# A minibinder at the β-strand and neighboring loops of Hda

A tyrosine on a β-strand marked this site on the DnaA regulatory inactivator Hda from Yersinia pseudotuberculosis serotype O:3. Around it lay a leucine-rich N-terminal loop and short helices carrying both hydrophobic and acidic side chains.

Target sequence: MLLNTPAQLSLPLYLPDDETFASFYPGENPSLLAAIQSAVHQPHGSYIYFWSREGGGRSHLLHAACAELSQQGEAVGYVPLDKRAYFIPEVLEGMEQLALVCIDNIECIAGDEQWEMAMFNLYNRIVETGRTRLLITGDRPPRQLNLGLPDLASRLDWGQIYKLQPLSDDEKLQALQLRAKLRGFELPEDVGRFLLKRLDREMRTLFMTLDQLDRASITAQRKLTIPFVKEILSL

Starting 65-residue minibinder: MLKGEIEKRKYGYNLPIYAVDENGKFDFPYPYIFLSKKLTEEELKEKAEEIFKHAKKIWERVKKR

Folding the sequences together gives this model.
């Protein structure tokens, strides 16, 4: 099935406005953040692979890189491979003409001969042109992807490879408070800890919840308190 | 039927490209493409049309199956 009935993407069809380098809490990842920012600001191609076993900001960093280069006048592309059922591999054709190509969740193509070949060919076209930055994420190091195409496995392993370290519980609170401050409001510590404890711990979902809370607080002209938050979230 | 739009965002323009069938259900057959705020109106239209043309070719292959 190359295309499917829409599901998740009833989803945003756009780059999130609030996933930037400024809104990314570095935690234990200053080296990875610096590497991505360096790649984005240099006028030539480069390749970075980074991975984490669970969430923790992979897509955020890709979107941040996209936003940065787009602001500088460049065209960029983002390919979420966890949604590859909605695409065919030919969508990768011509992407070596973009300033940045972001491939999210590469593990999703392991064992898919057509997608692996398309990625290998894209990698080679990017190397040949030398102008395109390539950022790839996965849920494990390249050597552990169990790709069926050895040539692709070899190419992915040649890059700058980073592990994206997860945030501690205290760092998650700081990340929420950073995002709130950048939106122009203060998230009280007790509310932040309540959200972390009570809701699903995926940070992206929590950031979306902050949007909801901010709008509700403004509309109701009420301070963010745990009782008010419970009302807004029907808890 | 394949549709393409130009959406202005804080950082540039999204080019959402999606399909709608006869029942109004949404399909999304094309990766996210983002274009610069610095493009002139003419440059934006020209680049968007080029990308939509490519997406249409892919969509036509899918429909033939």
């Amino acid at each position: 099935m190359l295309l499917n009935t829409p599901a998740q993407l009833s989803l945003p069809l756009y780059l999130p406005d609030d996933e930037t380098f400024a809104s990314f809490y570095p935690g234990e990842n200053p080296s990875l953040l610096a590497a991505i920012q360096s790649a984005v600001h240099q006028p030539h191609g480069s390749y970075i692979y980074f991975w984490s076993r669970e969430g923790g900001g992979r897509s955020h960093l890709l979107h941040a890189a996209c936003a940065e280069l787009s602001q500088q006048g460049e065209a960029v592309g983002y390919v979420p491979l966890d949604k590859r059922a909605y695409f065919i591999p030919e969508v990768l054709e011509g992407m070596e003409q973009l300033a940045l190509v972001c491939i999210d969740n590469i593990e999703c193509i392991a064992g898919d001969e057509q997608w692996e070949m398309a990625m290998f060919n894209l990698y080679n076209r990017i190397v040949e042109t030398g102008r395109t930055r390539l950022l790839i994420t996965g849920d494990r190091p390249p050597r552990q992807l169990n790709l069926g195409l050895p040539d692709l496995a070899s190419r992915l392993d040649w890059g700058q490879i980073y592990k994206l370290q997860p945030l501690s519980d205290d760092e998650k609170l700081q990340a929420l408070q950073l995002r709130a401050k950048l939106r122009g409001f203060e998230l009280p510590e007790d509310v932040g800890r309540f959200l972390l404890k009570r809701l699903d711990r995926e940070m992206r979902t929590l950031f979306m919840t902050l949007d909801q809370l901010d709008r509700a607080s403004i509309t109701a002209q009420r301070k963010l308190t745990i009782p008010f938050v419970k009302e807004i979230l029907s808890l | 039927m394949l549709k393409g739009e130009i959406e202005k965002r804080k950082y540039g323009y999204n080019l959402p490209i999606y399909a709608v069938d006869e029942n109004g259900k949404f399909d999304f057959p094309y990766p996210y493409i983002f274009l610069s705020k610095k493009l002139t109106e003419e440059e934006l239209k020209e680049k968007a049309e080029e990308i939509f043309k490519h997406a249409k070719k892919i969509w036509e292959r899918v429909k033939k199956r």

In the starting model, that tyrosine, Y78, and the target's V76 paired through their backbones with the binder's third strand. All structures and verdicts here came from computed predictions of the interface, and no affinity was measured. Each mutant was compared with the parent sequence, meaning the best design up to that point, and every replacement was in the binder.

## The binder's loops and third strand

Y11N was predicted to be damaging. The binder's loop tyrosine had rested against target D17, T20, A67 and Q71 and hydrogen-bonded to the D17 backbone. Asparagine probably could not span that surface, although the mutant could not be placed reliably and its contacts remained unknown.

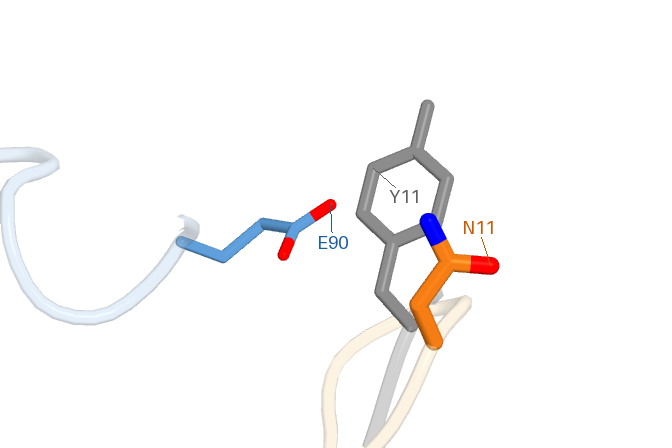
Y11N is shown near target E90 with the old binder laid onto the new pose, the old side chain gray, the new one orange and the target blue. Throughout, dashed lines are the polar contacts of just the one model drawn; the text follows the consensus of the predictions, so the two can differ.

Together, Y32I and S36K were predicted to be damaging. On the third strand, binder Y32 had contacted target L13, Y78 and P80 and bonded to the P12 backbone, while binder S36 had bonded to the backbones of target S70 and G73. Losing either the ring or the small hydroxyl side chain could have mattered, but no dependable model emerged.

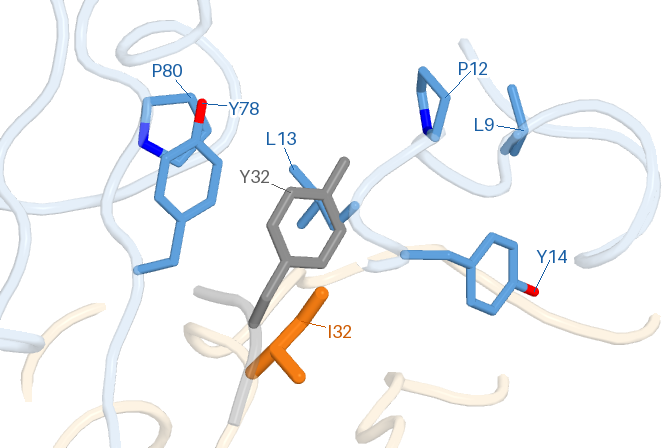
Y32I is shown among target P12, L13, Y78 and P80.

The prediction for P31Y with K38Q was damaging. Binder P31 had nestled against target V79, V91 and M95, and binder K38 had lain along target Q72 and G73. Tyrosine may have been too bulky for the proline's site, though the binding geometry was uncertain and neither replacement was tested alone.

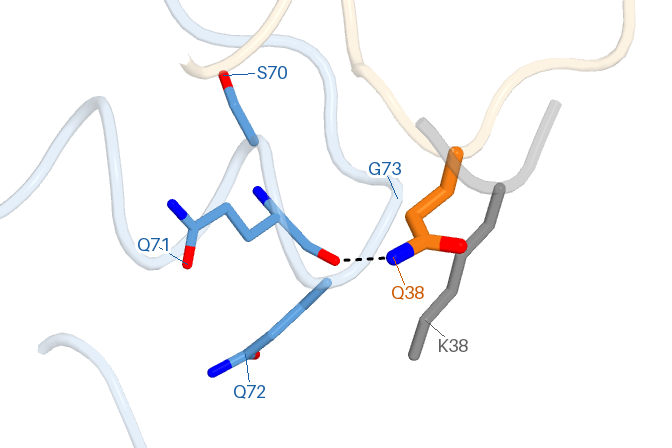
K38Q is shown beside target S70, Q71, Q72 and G73.

## The second strand and its neighbors

P29F, on the binder's second strand, was predicted to be strongly advantageous. Proline had only grazed target Y86, F87 and V91. Phenylalanine reached target L11, L13 and F87 and made a backbone hydrogen bond with Y86. The binder shifted, bringing its F26 against target L11 and Y86 and its F28 against target I88. Joining the target's loop and helix through hydrophobic contact plausibly explained the gain, and this mutant became the parent sequence.

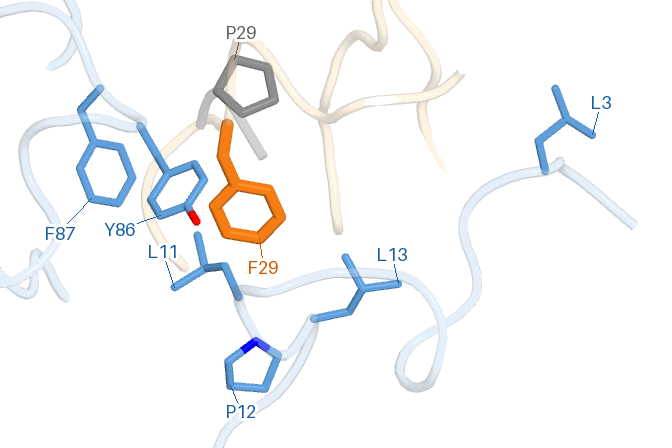
P29F is shown with target L11, L13, Y86 and F87.

The mutant carrying F26I, L35W and K38N was predicted to be damaging. In a shifted pose, binder I26 kept target L11 but lacked the ring's contacts with L9 and Y86. Binder W35 exchanged target A75 for L15 and S70, and binder N38 bonded to the target's Q72 backbone. The new contacts apparently did not repay the lost packing, but no single replacement could be blamed.

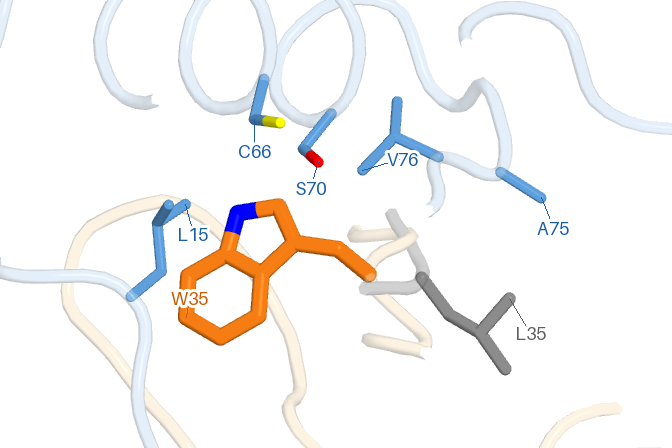
L35W is shown with target L15, S70 and A75.

Y32F alone was predicted to be severely damaging. The ring stayed against target L13, Y14, Y78 and P80, and the strand pairing held, but the hydrogen bond to the target's P12 backbone and the contact with L15 disappeared. Binder R9 and N14 also left target Y14. In this parent sequence, the hydroxyl may have helped position the target's loop.

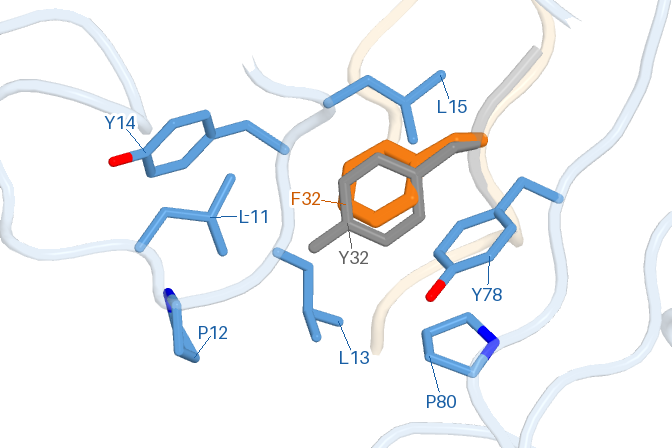
Y32F is shown between target P12, L13, L15 and Y78.

Combining F29V with Y30M was predicted to be advantageous. Binder V29 retained target L11 and F87 while giving up L13 and the backbone bond to Y86. Binder M30 touched target V91, as tyrosine had, and binder H54 gained target E93. Valine's β-branched shape suits strands, but the contacts did not clearly explain the gain. Both replacements entered the parent sequence.

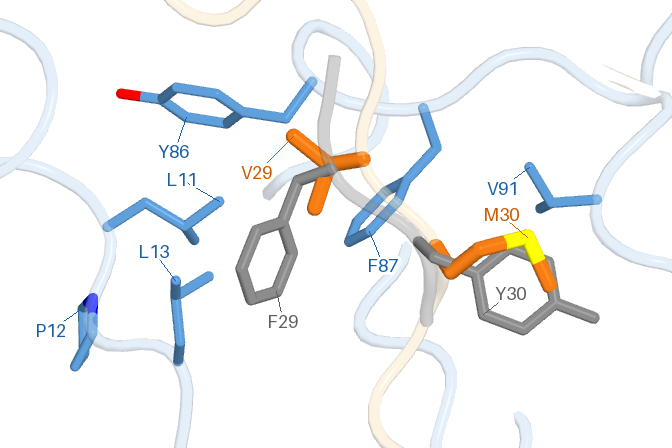
F29V and Y30M are shown with target L11, F87 and V91.

V29P, a return to the starting residue, was predicted to be severely damaging. Proline lost target L11 and F87 and merely brushed I88 and V91. Since valine had also lacked the backbone bond to target Y86, lost hydrophobic packing or proline's constrained backbone was the likelier cause.

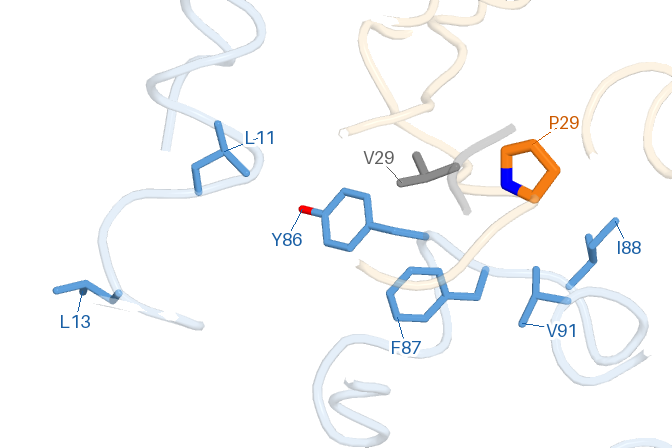
V29P is shown with target L11, F87, I88 and V91.

## The strand pairing and adjoining hydrophobic surface

For Y32P, F34D and K38E together, the predicted effect was severely damaging. Both backbone pairings survived, but binder P32 lost target L15, P80 and the hydrogen bond to P12. Binder D34 bonded to target S70 while placing a charge against nonpolar L15, and binder E38 lost target Q72. Removing both aromatic rings probably left the paired strand poorly packed.

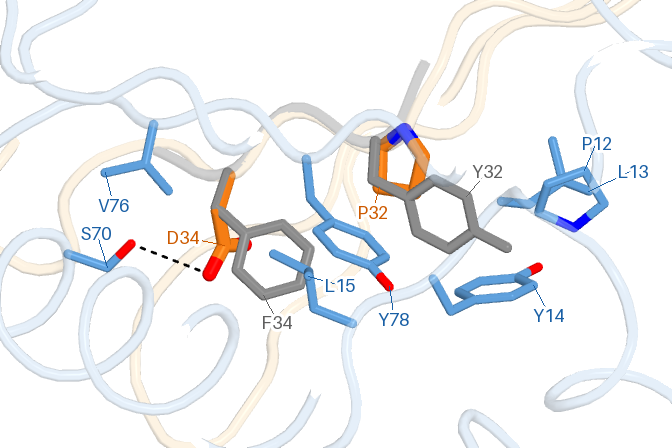
Y32P and F34D are shown with target L15, S70, V76 and Y78.

G12H, M30L and Y32I were jointly predicted to be damaging. Binder H12 gained fuller contact with target S70, and binder L30 kept target V91. Isoleucine at position 32 held target L13, L15 and Y78 but lost P12, Y14 and P80. This suggested that an aliphatic side chain covered too little of the site, although the other replacements may have contributed.

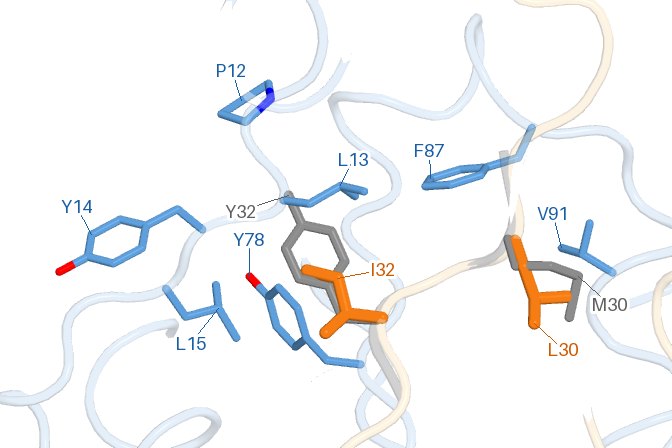
Y32I and M30L are shown with target L13, L15, Y78 and V91.

Pairing F28M with V29L gave a mutant predicted to be severely damaging. Binder M28 kept target I88 but lost V91, whereas binder L29 kept target L11 and F87, added P6 and Y86, and restored the Y86 backbone bond. Binder Y18 and F26 both left target L13. The contacts did not readily account for so large a loss.

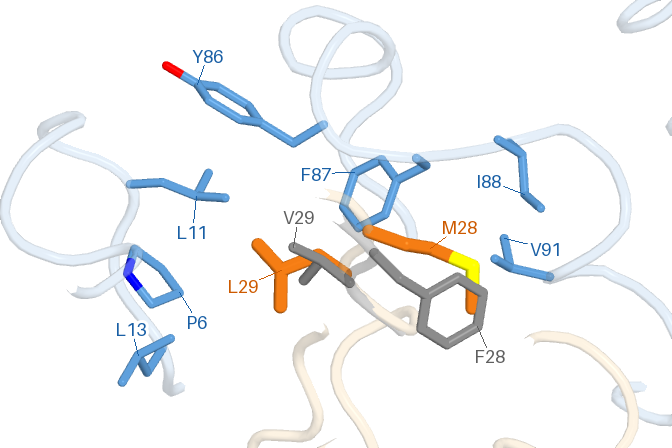
V29L and F28M are shown with target L11, Y86, F87, I88 and V91.

G12A, V29I and Y32F were together predicted to be advantageous. Binder A12, like glycine, scarcely reached target S70. Binder I29 added target P12 and Y86 to L11 and F87, while binder F32 lost target P12 but kept its other partners. Binder R9 gained bonds to the backbones of target L15 and P16. Isoleucine's contact with target P12 may have made the tyrosine hydroxyl dispensable, though it was not tested separately. All three replacements were carried into the parent sequence.

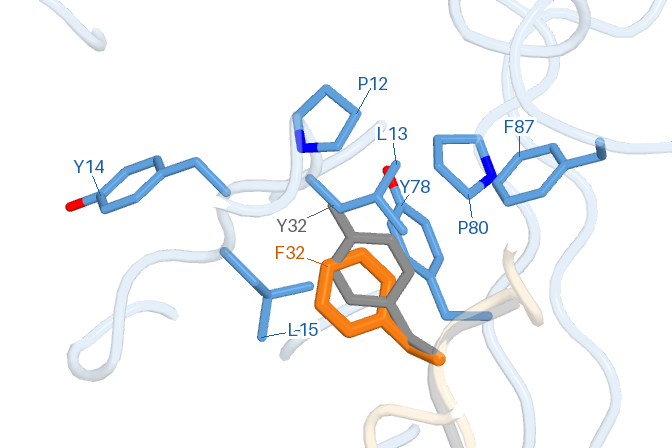
Y32F is shown with target P12, Y14, Y78 and P80.

The combination of P31A, F32T and F34V was predicted to be severely damaging. Binder A31 lost target V79, F87 and M95 and hardly reached V91. As the binder shifted, its T32 bonded to the target's L13 backbone and touched F87, but no longer paired with Y78. Binder V34 lost target C66. Shrinking these neighbors together probably removed too much nonpolar surface.

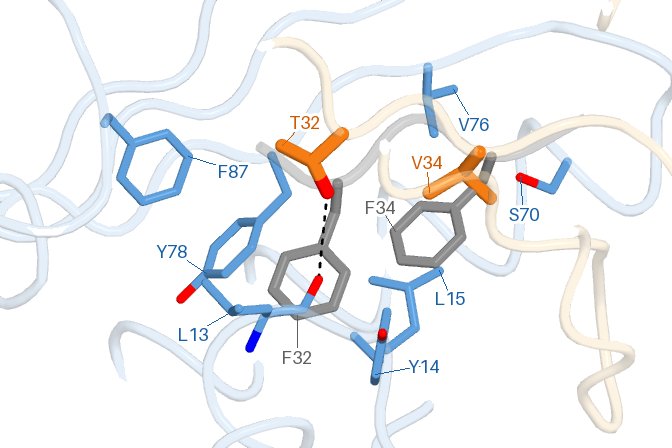
F32T and F34V are shown with target L13, V76, Y78 and F87.

A severely damaging effect was predicted for I29G, M30S and F32P. Binder G29 made a backbone bond with target Y86 but had no side chain to pack, and binder S30 only skimmed target V91. Binder P32 stayed paired with target Y78 while losing Y14, L15 and P80. Backbone bonds seemed unable to substitute for hydrophobic side chains.

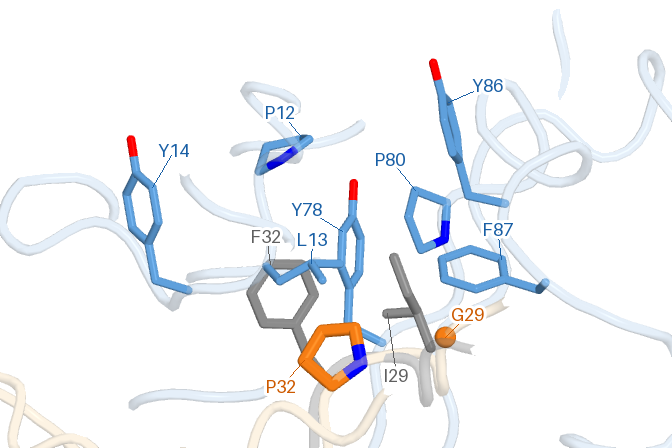
F32P and I29G are shown with target P12, Y78, Y86 and F87.

## The acidic rim

R9M was predicted to be tolerated, with essentially no change. The binder's loop arginine had formed a salt bridge with target D17 and bonded to the L15 and P16 backbones, whereas methionine simply rested on D17. Those polar bonds may have added little, or new contacts from binder E5 and E7 to target Y14 may have compensated. The parent sequence kept arginine.

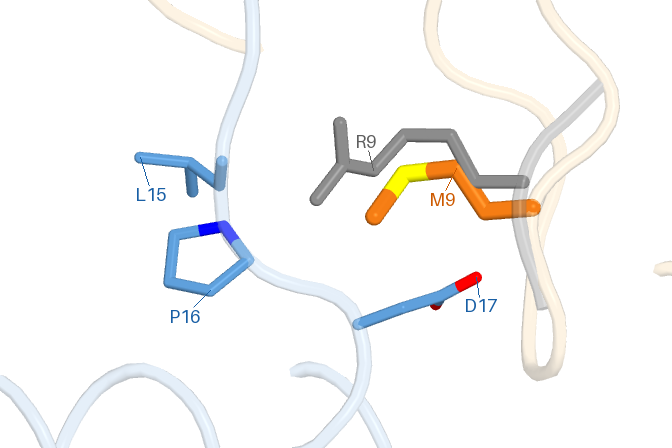
R9M is shown beside target L15, P16 and D17.

P16W with I58N was predicted to be damaging. In a binder loop, W16 kept target L11 and added L13. On the binder's helix, N58 made only glancing contact with target E90, where isoleucine had packed. Binder R9 and K10 also lost some contacts with target D17. Either a more polar helix face or a loop displaced by tryptophan could have been responsible.

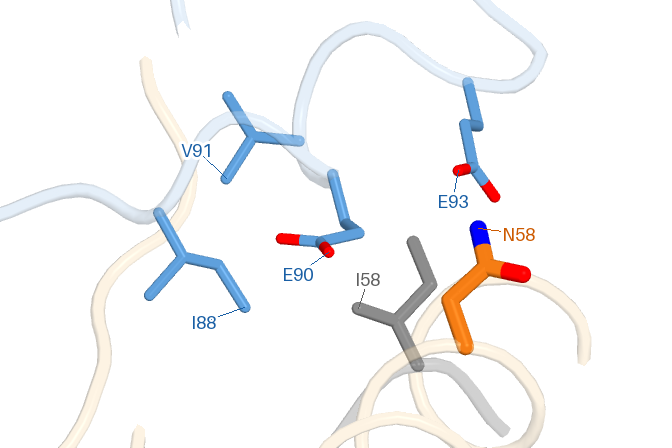
I58N is shown near target I88, E90, V91 and E93.

## The surface around target Y78

F28L and F32P in combination were predicted to be damaging. Binder L28 preserved the contact with target I88. Binder P32 kept target L13 and the Y78 pairing but again lost Y14, L15 and P80, making the missing ring at position 32 the likelier, though unproven, cause.

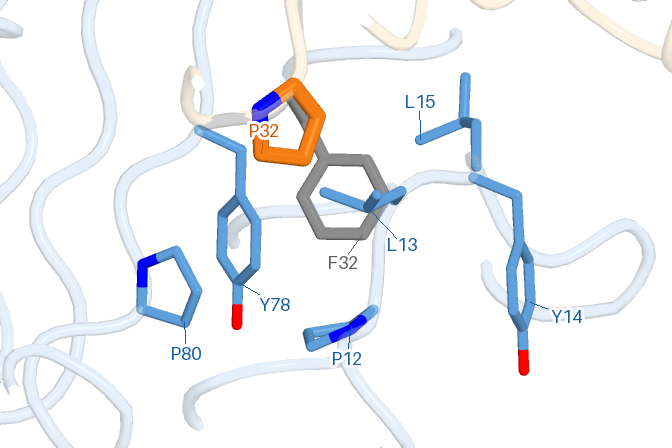
F32P is shown with target L13, Y14, L15, Y78 and P80.

F32Y was predicted to be tolerated, leaving the design about level with the parent sequence. Tyrosine bonded to the backbones of target P12, L13 and Y14 while its ring stayed on Y78 and P80. Those bonds may only have offset the cost of taking a hydroxyl out of water. Phenylalanine was retained.

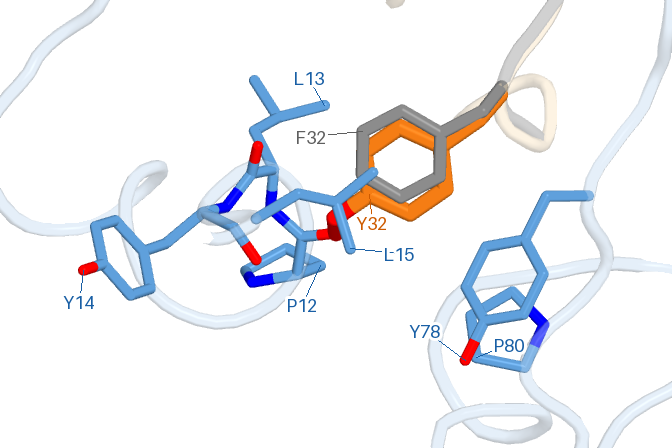
F32Y is shown with target P12, L13, Y14 and Y78.

## The whole interface

The best design carried G12A, P29I, Y30M and Y32F. Together these were predicted to be strongly advantageous over the start, and the interface was modelled with confidence.

Final sequence: MLKGEIEKRKYAYNLPIYAVDENGKFDFIMPFIFLSKKLTEEELKEKAEEIFKHAKKIWERVKKR

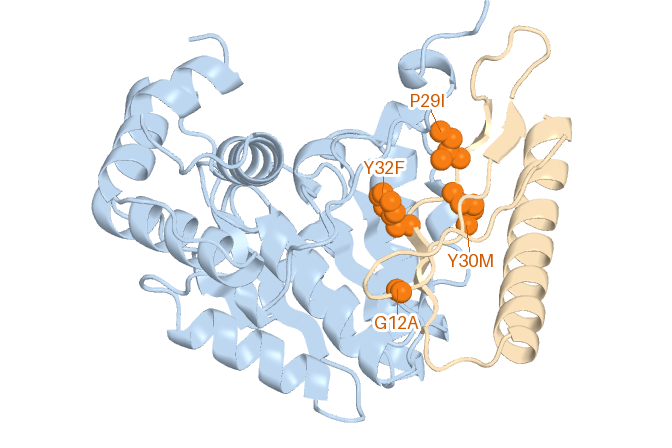
The final complex is shown with the target pale blue, the binder pale orange and the side chains that differ from the start as orange spheres.

The predictions favored a binder strand paired with target V76 and Y78, with an aromatic ring at binder position 32 covering target L13, L15, Y78 and P80. Phenylalanine and tyrosine served about equally in the final background, although tyrosine was much preferred in an earlier one. Binder position 29 called for a hydrophobic side chain bridging target L11 and F87. Phenylalanine, valine and isoleucine all appeared in advantageous mutants, whereas leucine combined with F28M did not.

Around this core, the predictions favored keeping binder Y11 and, on evidence from combined replacements only, F26, F28, M30, P31, F34 and I58. The salt bridge from binder R9 appeared optional. They argued against proline at position 29, nonaromatic residues at 32, and small or charged residues across the hydrophobic center, even where backbone pairing survived.